Student: The target is a bacterial AMP-binding protein.

Target sequence: IIIQKNDERLEKMICHIDDFLQKSVKKFPQKMLFKEMGGASITYKEFDDLSQKVASKLLNTLTPTFTQSPILIILPKSINTLISFFGVAKSGNFYTLLDEKMPLERIEKIIKVLKPKAFITSKSLNLKLDLPTLYTEDFESYERDEEALTKARL

Starting minibinder sequence: SLAALIEFLRDWFQRQFPGVEMEPDDEDMSPEDQFETYYAFYPPIAPGILTEEELDALVDREEQ

Here is the predicted structure of the unmutated complex.
Amino acid sequence: IIIQKNDERLEKMICHIDDFLQKSVKKFPQKMLFKEMGGASITYKEFDDLSQKVASKLLNTLTPTFTQSPILIILPKSINTLISFFGVAKSGNFYTLLDEKMPLERIEKIIKVLKPKAFITSKSLNLKLDLPTLYTEDFESYERDEEALTKARL
Amino acid sequence: SLAALIEFLRDWFQRQFPGVEMEPDDEDMSPEDQFETYYAFYPPIAPGILTEEELDALVDREEQ
């Protein structure tokens, strides 16, 4: 039982990146996790909270909700990009990140092939795509849905 | 060594996100705690992510 239980934990940790982070969030929630050159910073708890809000928003974007689906992210590499990664993971989905300077024509070709269910970007990039869209500027306003998050992990 | 592995993961992250510093105040963290965080952000353990190379191959195939 103990050996099987440990094996299950290892497999889950290998298959789900969020499980590694949760140990650290619980241990030092108020410690600074990231700092940007522009002076922005975020703690473990703040990062986890925002990623939960993003995941909740994704799970409540379409009815019925989607899981195991591709999510398109177009952002410069920043703290918001990292929040988006874990928001997608917590929602039971997966992502691909595209360069923010990628020509629109190529983005549209990728969308046609990939068929992502949602799009995460910044309002400052002025990218308009025919997809349900989450903006990084709105992340803090999203409502956490603990019931949806629990179901997505199952 | 664990110290060497942590330095490798830190250097890798800094190359991926050059404008972002992970764990800037890690003086009072154990090596094990540092590793847990750095490992969580190392993409080879994140299944389902398509690389840009994989996406390019898919796009090229569709255009043919």

All structures and binding effects here are model predictions, and experiments might show something different.

What does E23L do in the loop after the binder's strand?

Tutor: It is predicted to improve binding, and this variant becomes the working design. Leucine keeps the backbone hydrogen bond to target L33 and packs against target Y44, where glutamate made a hydrogen bond. That aromatic ring seems to favor a nonpolar neighbor.

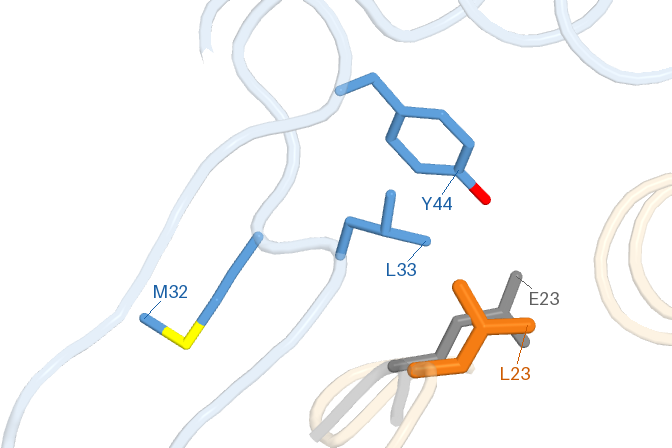
E23L, with the old side chain gray, the new one orange, and target M32, L33 and Y44 blue. Only one of the repeated predictions is pictured each time, with dashes for its possible hydrogen bonds; a bond that most other predictions lack is treated as absent in the text.

Student: What about M22L in the strand, with P44V in the second helix?

Tutor: The modelled interface improves, and both substitutions are carried forward. Leucine retains methionine's contact with target F34 and adds L33. Valine keeps proline's backbone hydrogen bond to target Y95 and settles against target I17, F85 and F86. Both add hydrophobic packing, so either could be responsible.

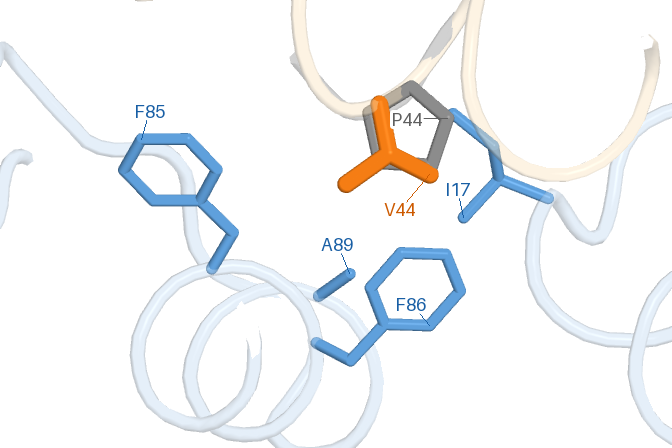
P44V beside target I17, F85, F86 and A89.

Student: And G19Q, just before the strand, with G48K in the second helix?

Tutor: The pair is expected to reduce affinity, so both glycines stay. Glutamine preserves the backbone bond to target M37 and adds packing there. Lysine gives up glycine's backbone bond to target L97 and instead engages I3, Q4, K5 and L10. Those new contacts may be a poor exchange for the original pairing.

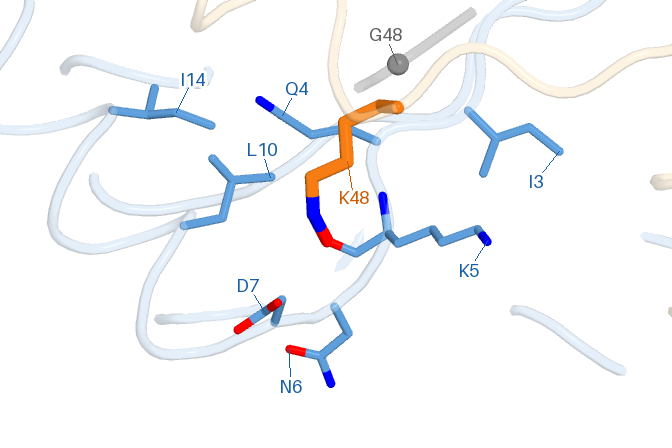
G48K near target I3, Q4, K5 and L10, with the old binder laid onto the new pose.

Student: How does L22W fare in the strand?

Tutor: Its predicted effect is negative. Leucine touches target L33 and F34, whereas tryptophan holds only F34. The larger ring probably fits less well here.

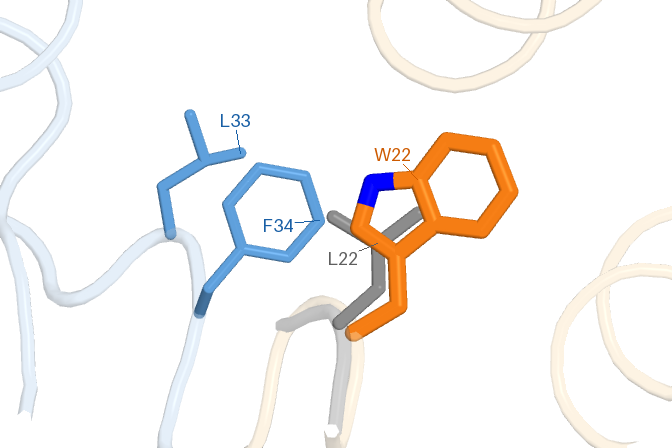
L22W beside target L33 and F34.

Student: What happens with E27D, in the loop after the strand?

Tutor: Predicted binding is essentially unchanged, and the working design keeps E27. Neither acid makes a lasting contact with the target, which may be why length matters little.

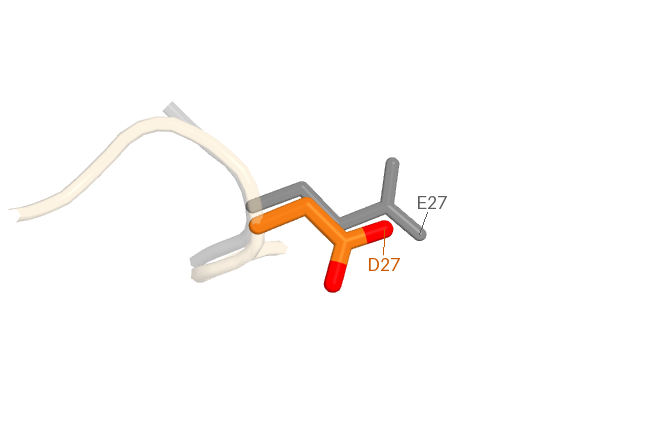
E27D, with no target residue close enough to be drawn.

Student: Suppose P24Y in that loop is combined with V44F in the second helix?

Tutor: The modelled interface deteriorates sharply. Tyrosine loses proline's packing against target M32 and K35. Phenylalanine reaches target I14 and A89 but lets go of F85. Lost loop packing and excess bulk in the helix are both plausible causes.

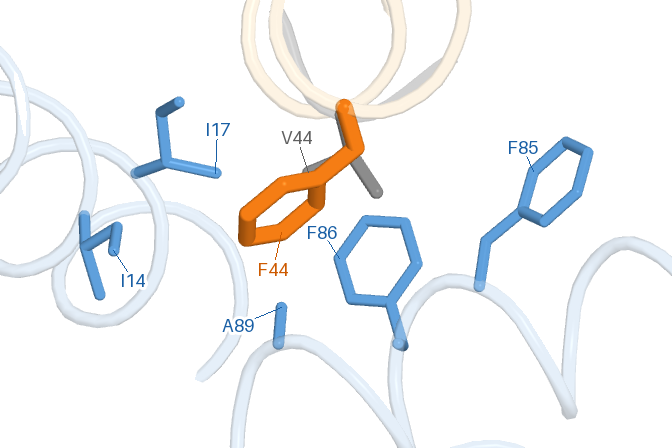
V44F among target I14, I17, F85, F86 and A89.

Student: What about D25Q in the loop and D56Y in the third helix?

Tutor: Together they are predicted to impair binding. Binder position 25 keeps its backbone bond to target K31, but tyrosine removes the salt bridge from binder D56 to target R106 and finds no stable partner. Binder E52 also loses its bridge to R106, so leaving that positive charge unpaired may be the cost.

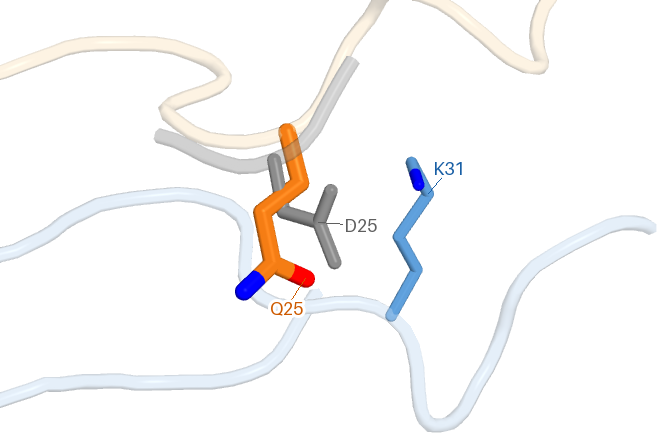
D25Q beside target K31.

Student: And V44I with R61A, in the second and third helices?

Tutor: This variant is expected to reduce affinity. Isoleucine adds target I14 and A89 to valine's contacts, while binder A40 loses target F20. Binder position 61 has no persistent contact as arginine or alanine. Touching more residues need not mean fitting better.

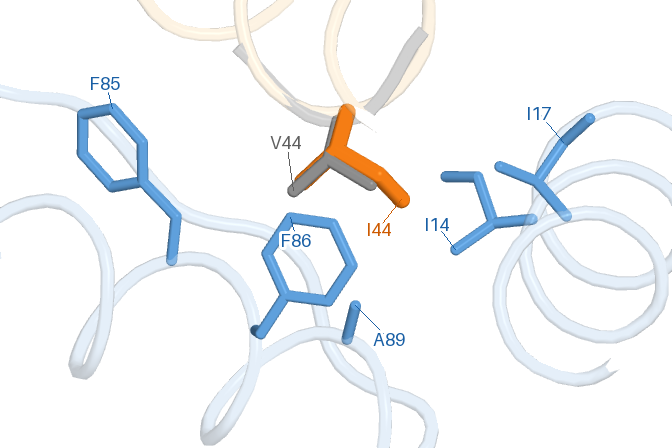
V44I among target I14, I17, F85, F86 and A89.

Student: What comes of D28W in the loop plus P43Q in the second helix?

Tutor: The predicted effect is neutral, and neither is adopted. Tryptophan trades aspartate's salt bridge with target K31 for packing against target F28, K31 and Y44, while binder L23 loses its contact with that tyrosine. Glutamine touches target I17, as proline does. The gains and losses may cancel.

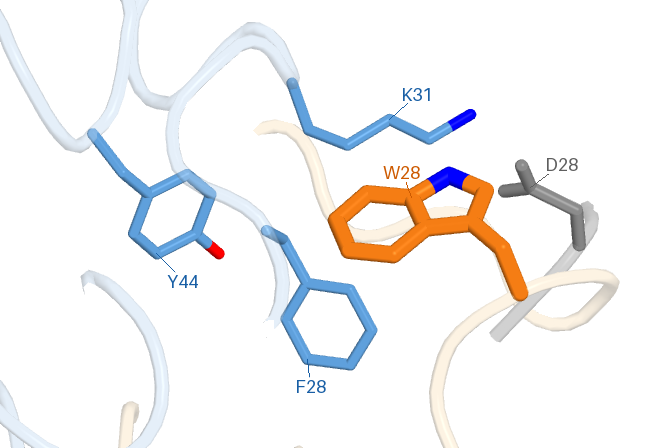
D28W beside target F28, K31 and Y44.

Student: How about Q16H in the first helix with E36G in the second?

Tutor: The modelled interface deteriorates. Histidine retains the backbone bond to target K77. Glycine, however, forfeits glutamate's salt bridges to target K23 and K27 and only grazes F20. It may also loosen the helix, which would fit binder A40 losing target F20 and L21, though its effect is not isolated.

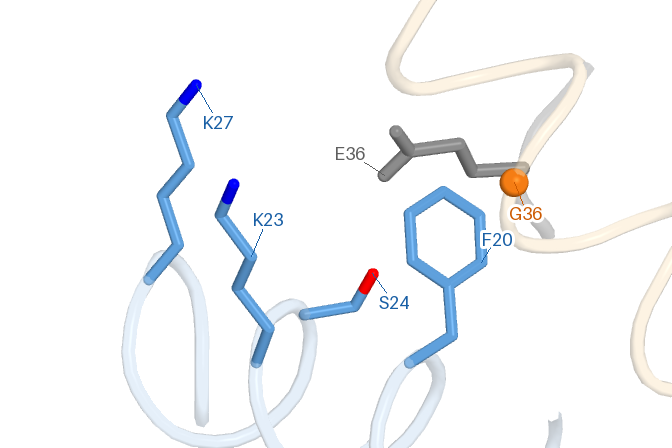
E36G near target F20, K23, S24 and K27.

Student: What does F17W do in the loop after the first helix?

Tutor: It is predicted to impair binding severely. Phenylalanine lies against target K77, T81, L82 and F85. Tryptophan keeps these and adds S78, but binder T37 and A40 lose target S24 and F20, respectively. The bigger ring may shift the binder, although the contacts do not explain so large a penalty.

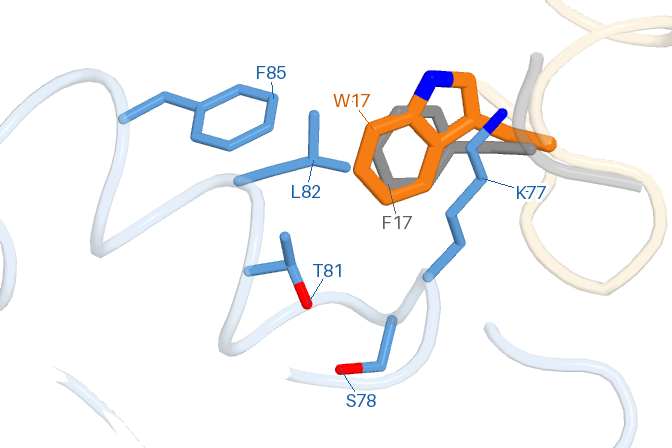
F17W among target K77, S78, T81, L82 and F85.

Student: And V44I on its own?

Tutor: The predicted effect is negative. Isoleucine touches target I14 in place of I17, binder E36 loses its salt bridge to target K27, and binder A40 leaves target F20. With R61A absent, this suggests that even one extra carbon is unwelcome at this position.

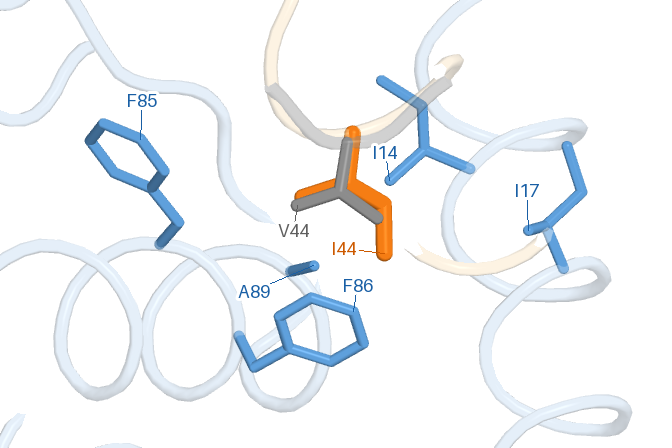
V44I alone, with target I14, I17, F85, F86 and A89.

Student: What about G48P in the second helix?

Tutor: It is expected to reduce affinity. Glycine's backbone bond to target L97 disappears, and proline makes no lasting contact in return. Proline lacks an amide hydrogen and restricts the backbone. Since lysine loses the same bond, the pairing may depend on glycine's small size or flexibility.

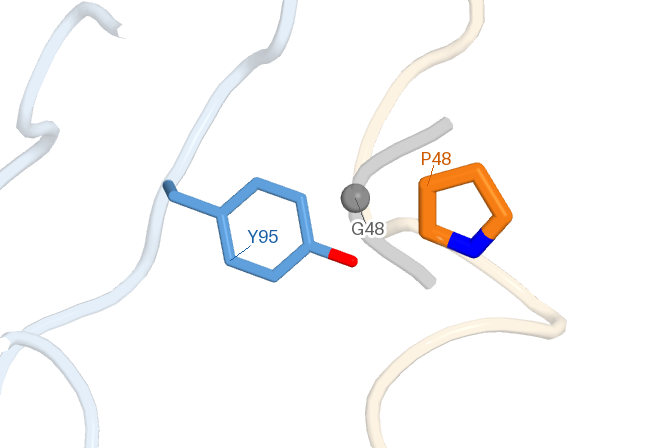
G48P near target Y95.

Student: How do E36S and L55Y fare, in the second and third helices?

Tutor: The modelled interface deteriorates greatly. Serine only brushes target F20 and S24, abandoning the salt bridges to K23 and K27. Tyrosine keeps leucine's contact with target L98, adds I1, I3 and I110, and hydrogen-bonds to the L97 backbone. The lost charge pairs may outweigh these gains, or the ring itself may fit poorly.

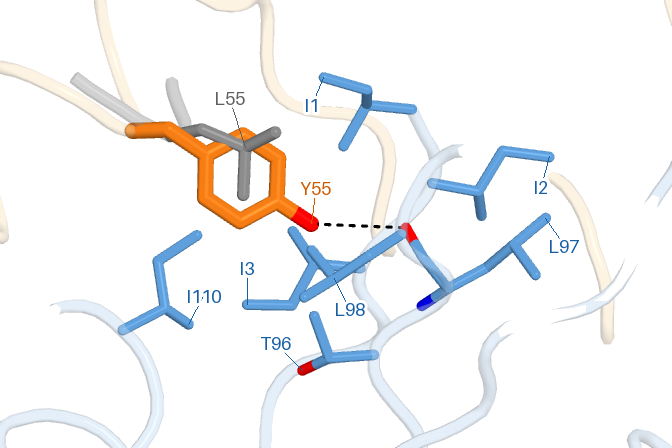
L55Y among target I1, I3, L97, L98 and I110.

Student: What happens with V44Y?

Tutor: It is predicted to impair binding. The tyrosine reaches target A89 and Y95 and hydrogen-bonds to the F85 backbone, but loses valine's packing with target F86 and its backbone bond to Y95. As with isoleucine and phenylalanine, the site seems better matched to compact valine.

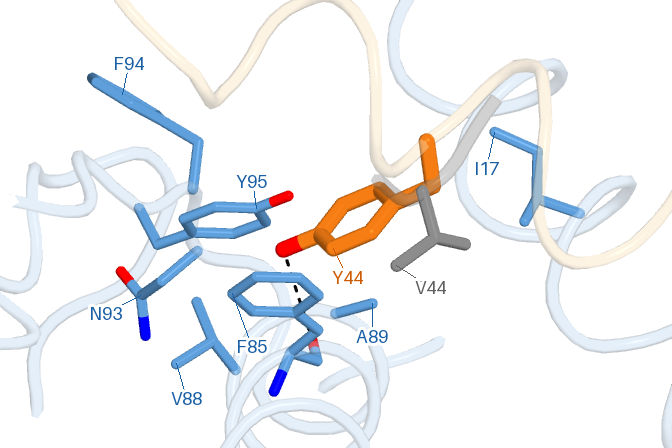
V44Y among target I17, F85, A89 and Y95.

Student: And L22Y in the strand with M29Q in the following loop?

Tutor: The predicted effect is strongly negative. Tyrosine holds target L33 but loses F34. Glutamine stays against target K31 and hydrogen-bonds to target Y44, but gives up methionine's packing with F28. Each substitution removes a nonpolar contact with an aromatic ring, so both may contribute.

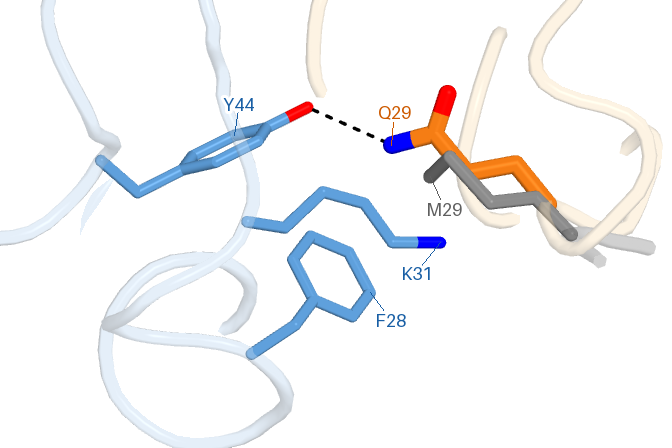
M29Q beside target F28, K31 and Y44.

Student: What does I45L do in the second helix?

Tutor: It is expected to reduce affinity. Both isomers touch target L82 and F85 and make a backbone bond to Y95, so the local contacts offer no explanation. Binder E36 and T37 lose their links to target K27 and S24, perhaps because the different branching nudges the helix.

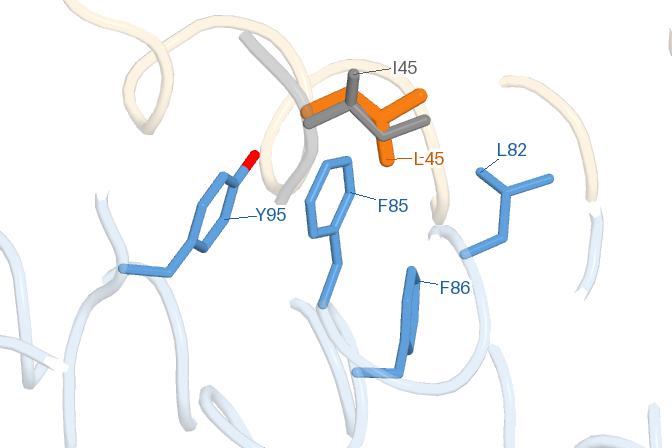
I45L among target L82, F85, F86 and Y95.

Student: How about E62F and E63N in the third helix?

Tutor: They are predicted to impair binding. Phenylalanine keeps glutamate's contact with target V113 and adds K109 and K112, while binder position 63 has no stable partner on either side of this comparison. Removing negative charges near those lysines may cost more than the packing returns.

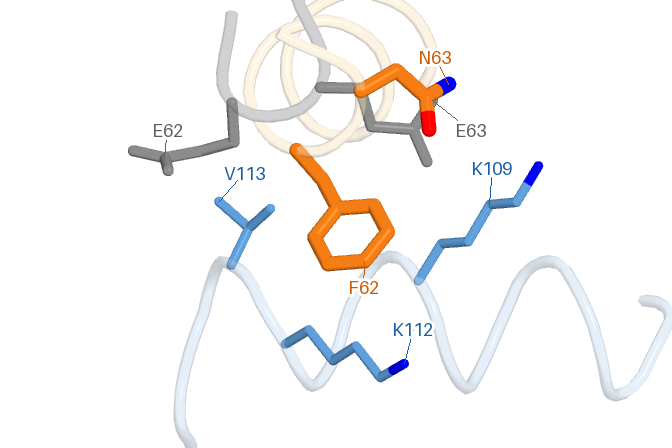
E62F and E63N near target K109, K112 and V113.

Student: And F41M with P43R, both in the second helix?

Tutor: This pair is expected to enhance affinity and joins the working design. Methionine keeps phenylalanine's contacts with target L33, F34 and F86 but drops L21 and F47. Arginine only skims target I17, where proline packed. These thinner contacts do not explain the gain. A flexible methionine might fit more easily, or replacing proline might relax the helix, but neither substitution is tested alone.

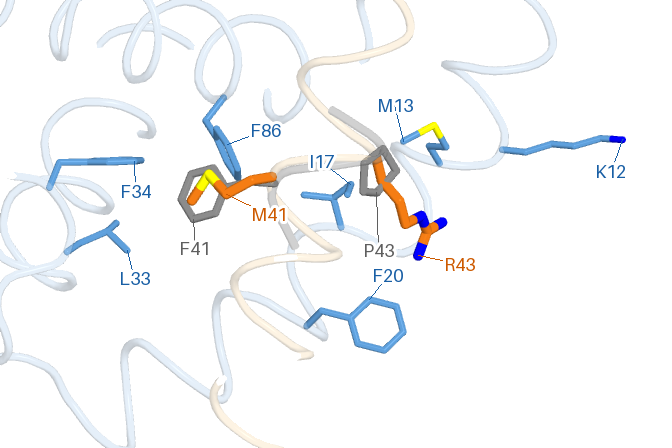
F41M and P43R with target I17, L33, F34 and F86 among their neighbors.

Student: Which design comes out best overall?

Tutor: The one carrying M22L, E23L, F41M, P43R and P44V. It is predicted to bind far better than the starting design, and its interface is modelled with confidence.

Final sequence: SLAALIEFLRDWFQRQFPGVELLPDDEDMSPEDQFETYYAMYRVIAPGILTEEELDALVDREEQ

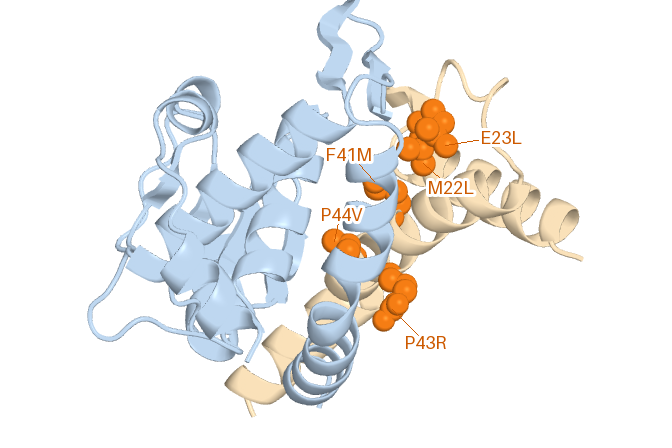
The final complex, with the target pale blue, the binder pale orange, and side chains that differ from the start as orange spheres.

Student: So what does this target want from a binder?

Tutor: The predictions favor closely sized hydrophobic side chains over target L33, F34, L82, F85 and F86. On the binder, that means phenylalanine at 13 and 17, leucine at 22, valine at 44, isoleucine at 45, and methionine at 41, the last supported only alongside R43. Binder L23 against target Y44 is the one gain traced to a single substitution.

Around that core, they favor backbone hydrogen bonds from binder G19, E21 and L23 to target M37, K35 and L33, and from binder G48 to target L97. Binder P24 and M29 supply nonpolar packing in the loop, as L55, L58 and V59 do in the third helix. Acidic side chains suit the target's basic ones: binder D28 and D33 meet target K31 and K27, binder E52 and D56 meet target R106, and binder E63 meets target K109. Binder E36 may be worth keeping too, although it is only replaced in paired substitutions and its salt bridges are absent from the final model.

The predictions disfavor tryptophan at binder position 17, large rings at 22, anything bigger than valine among the residues tried at 44, leucine at 45, and replacing G48. Many poorer variants gain contacts at the substituted position, so the predictions favor side chains that suit the fit of the whole binder over those that simply touch more of the target.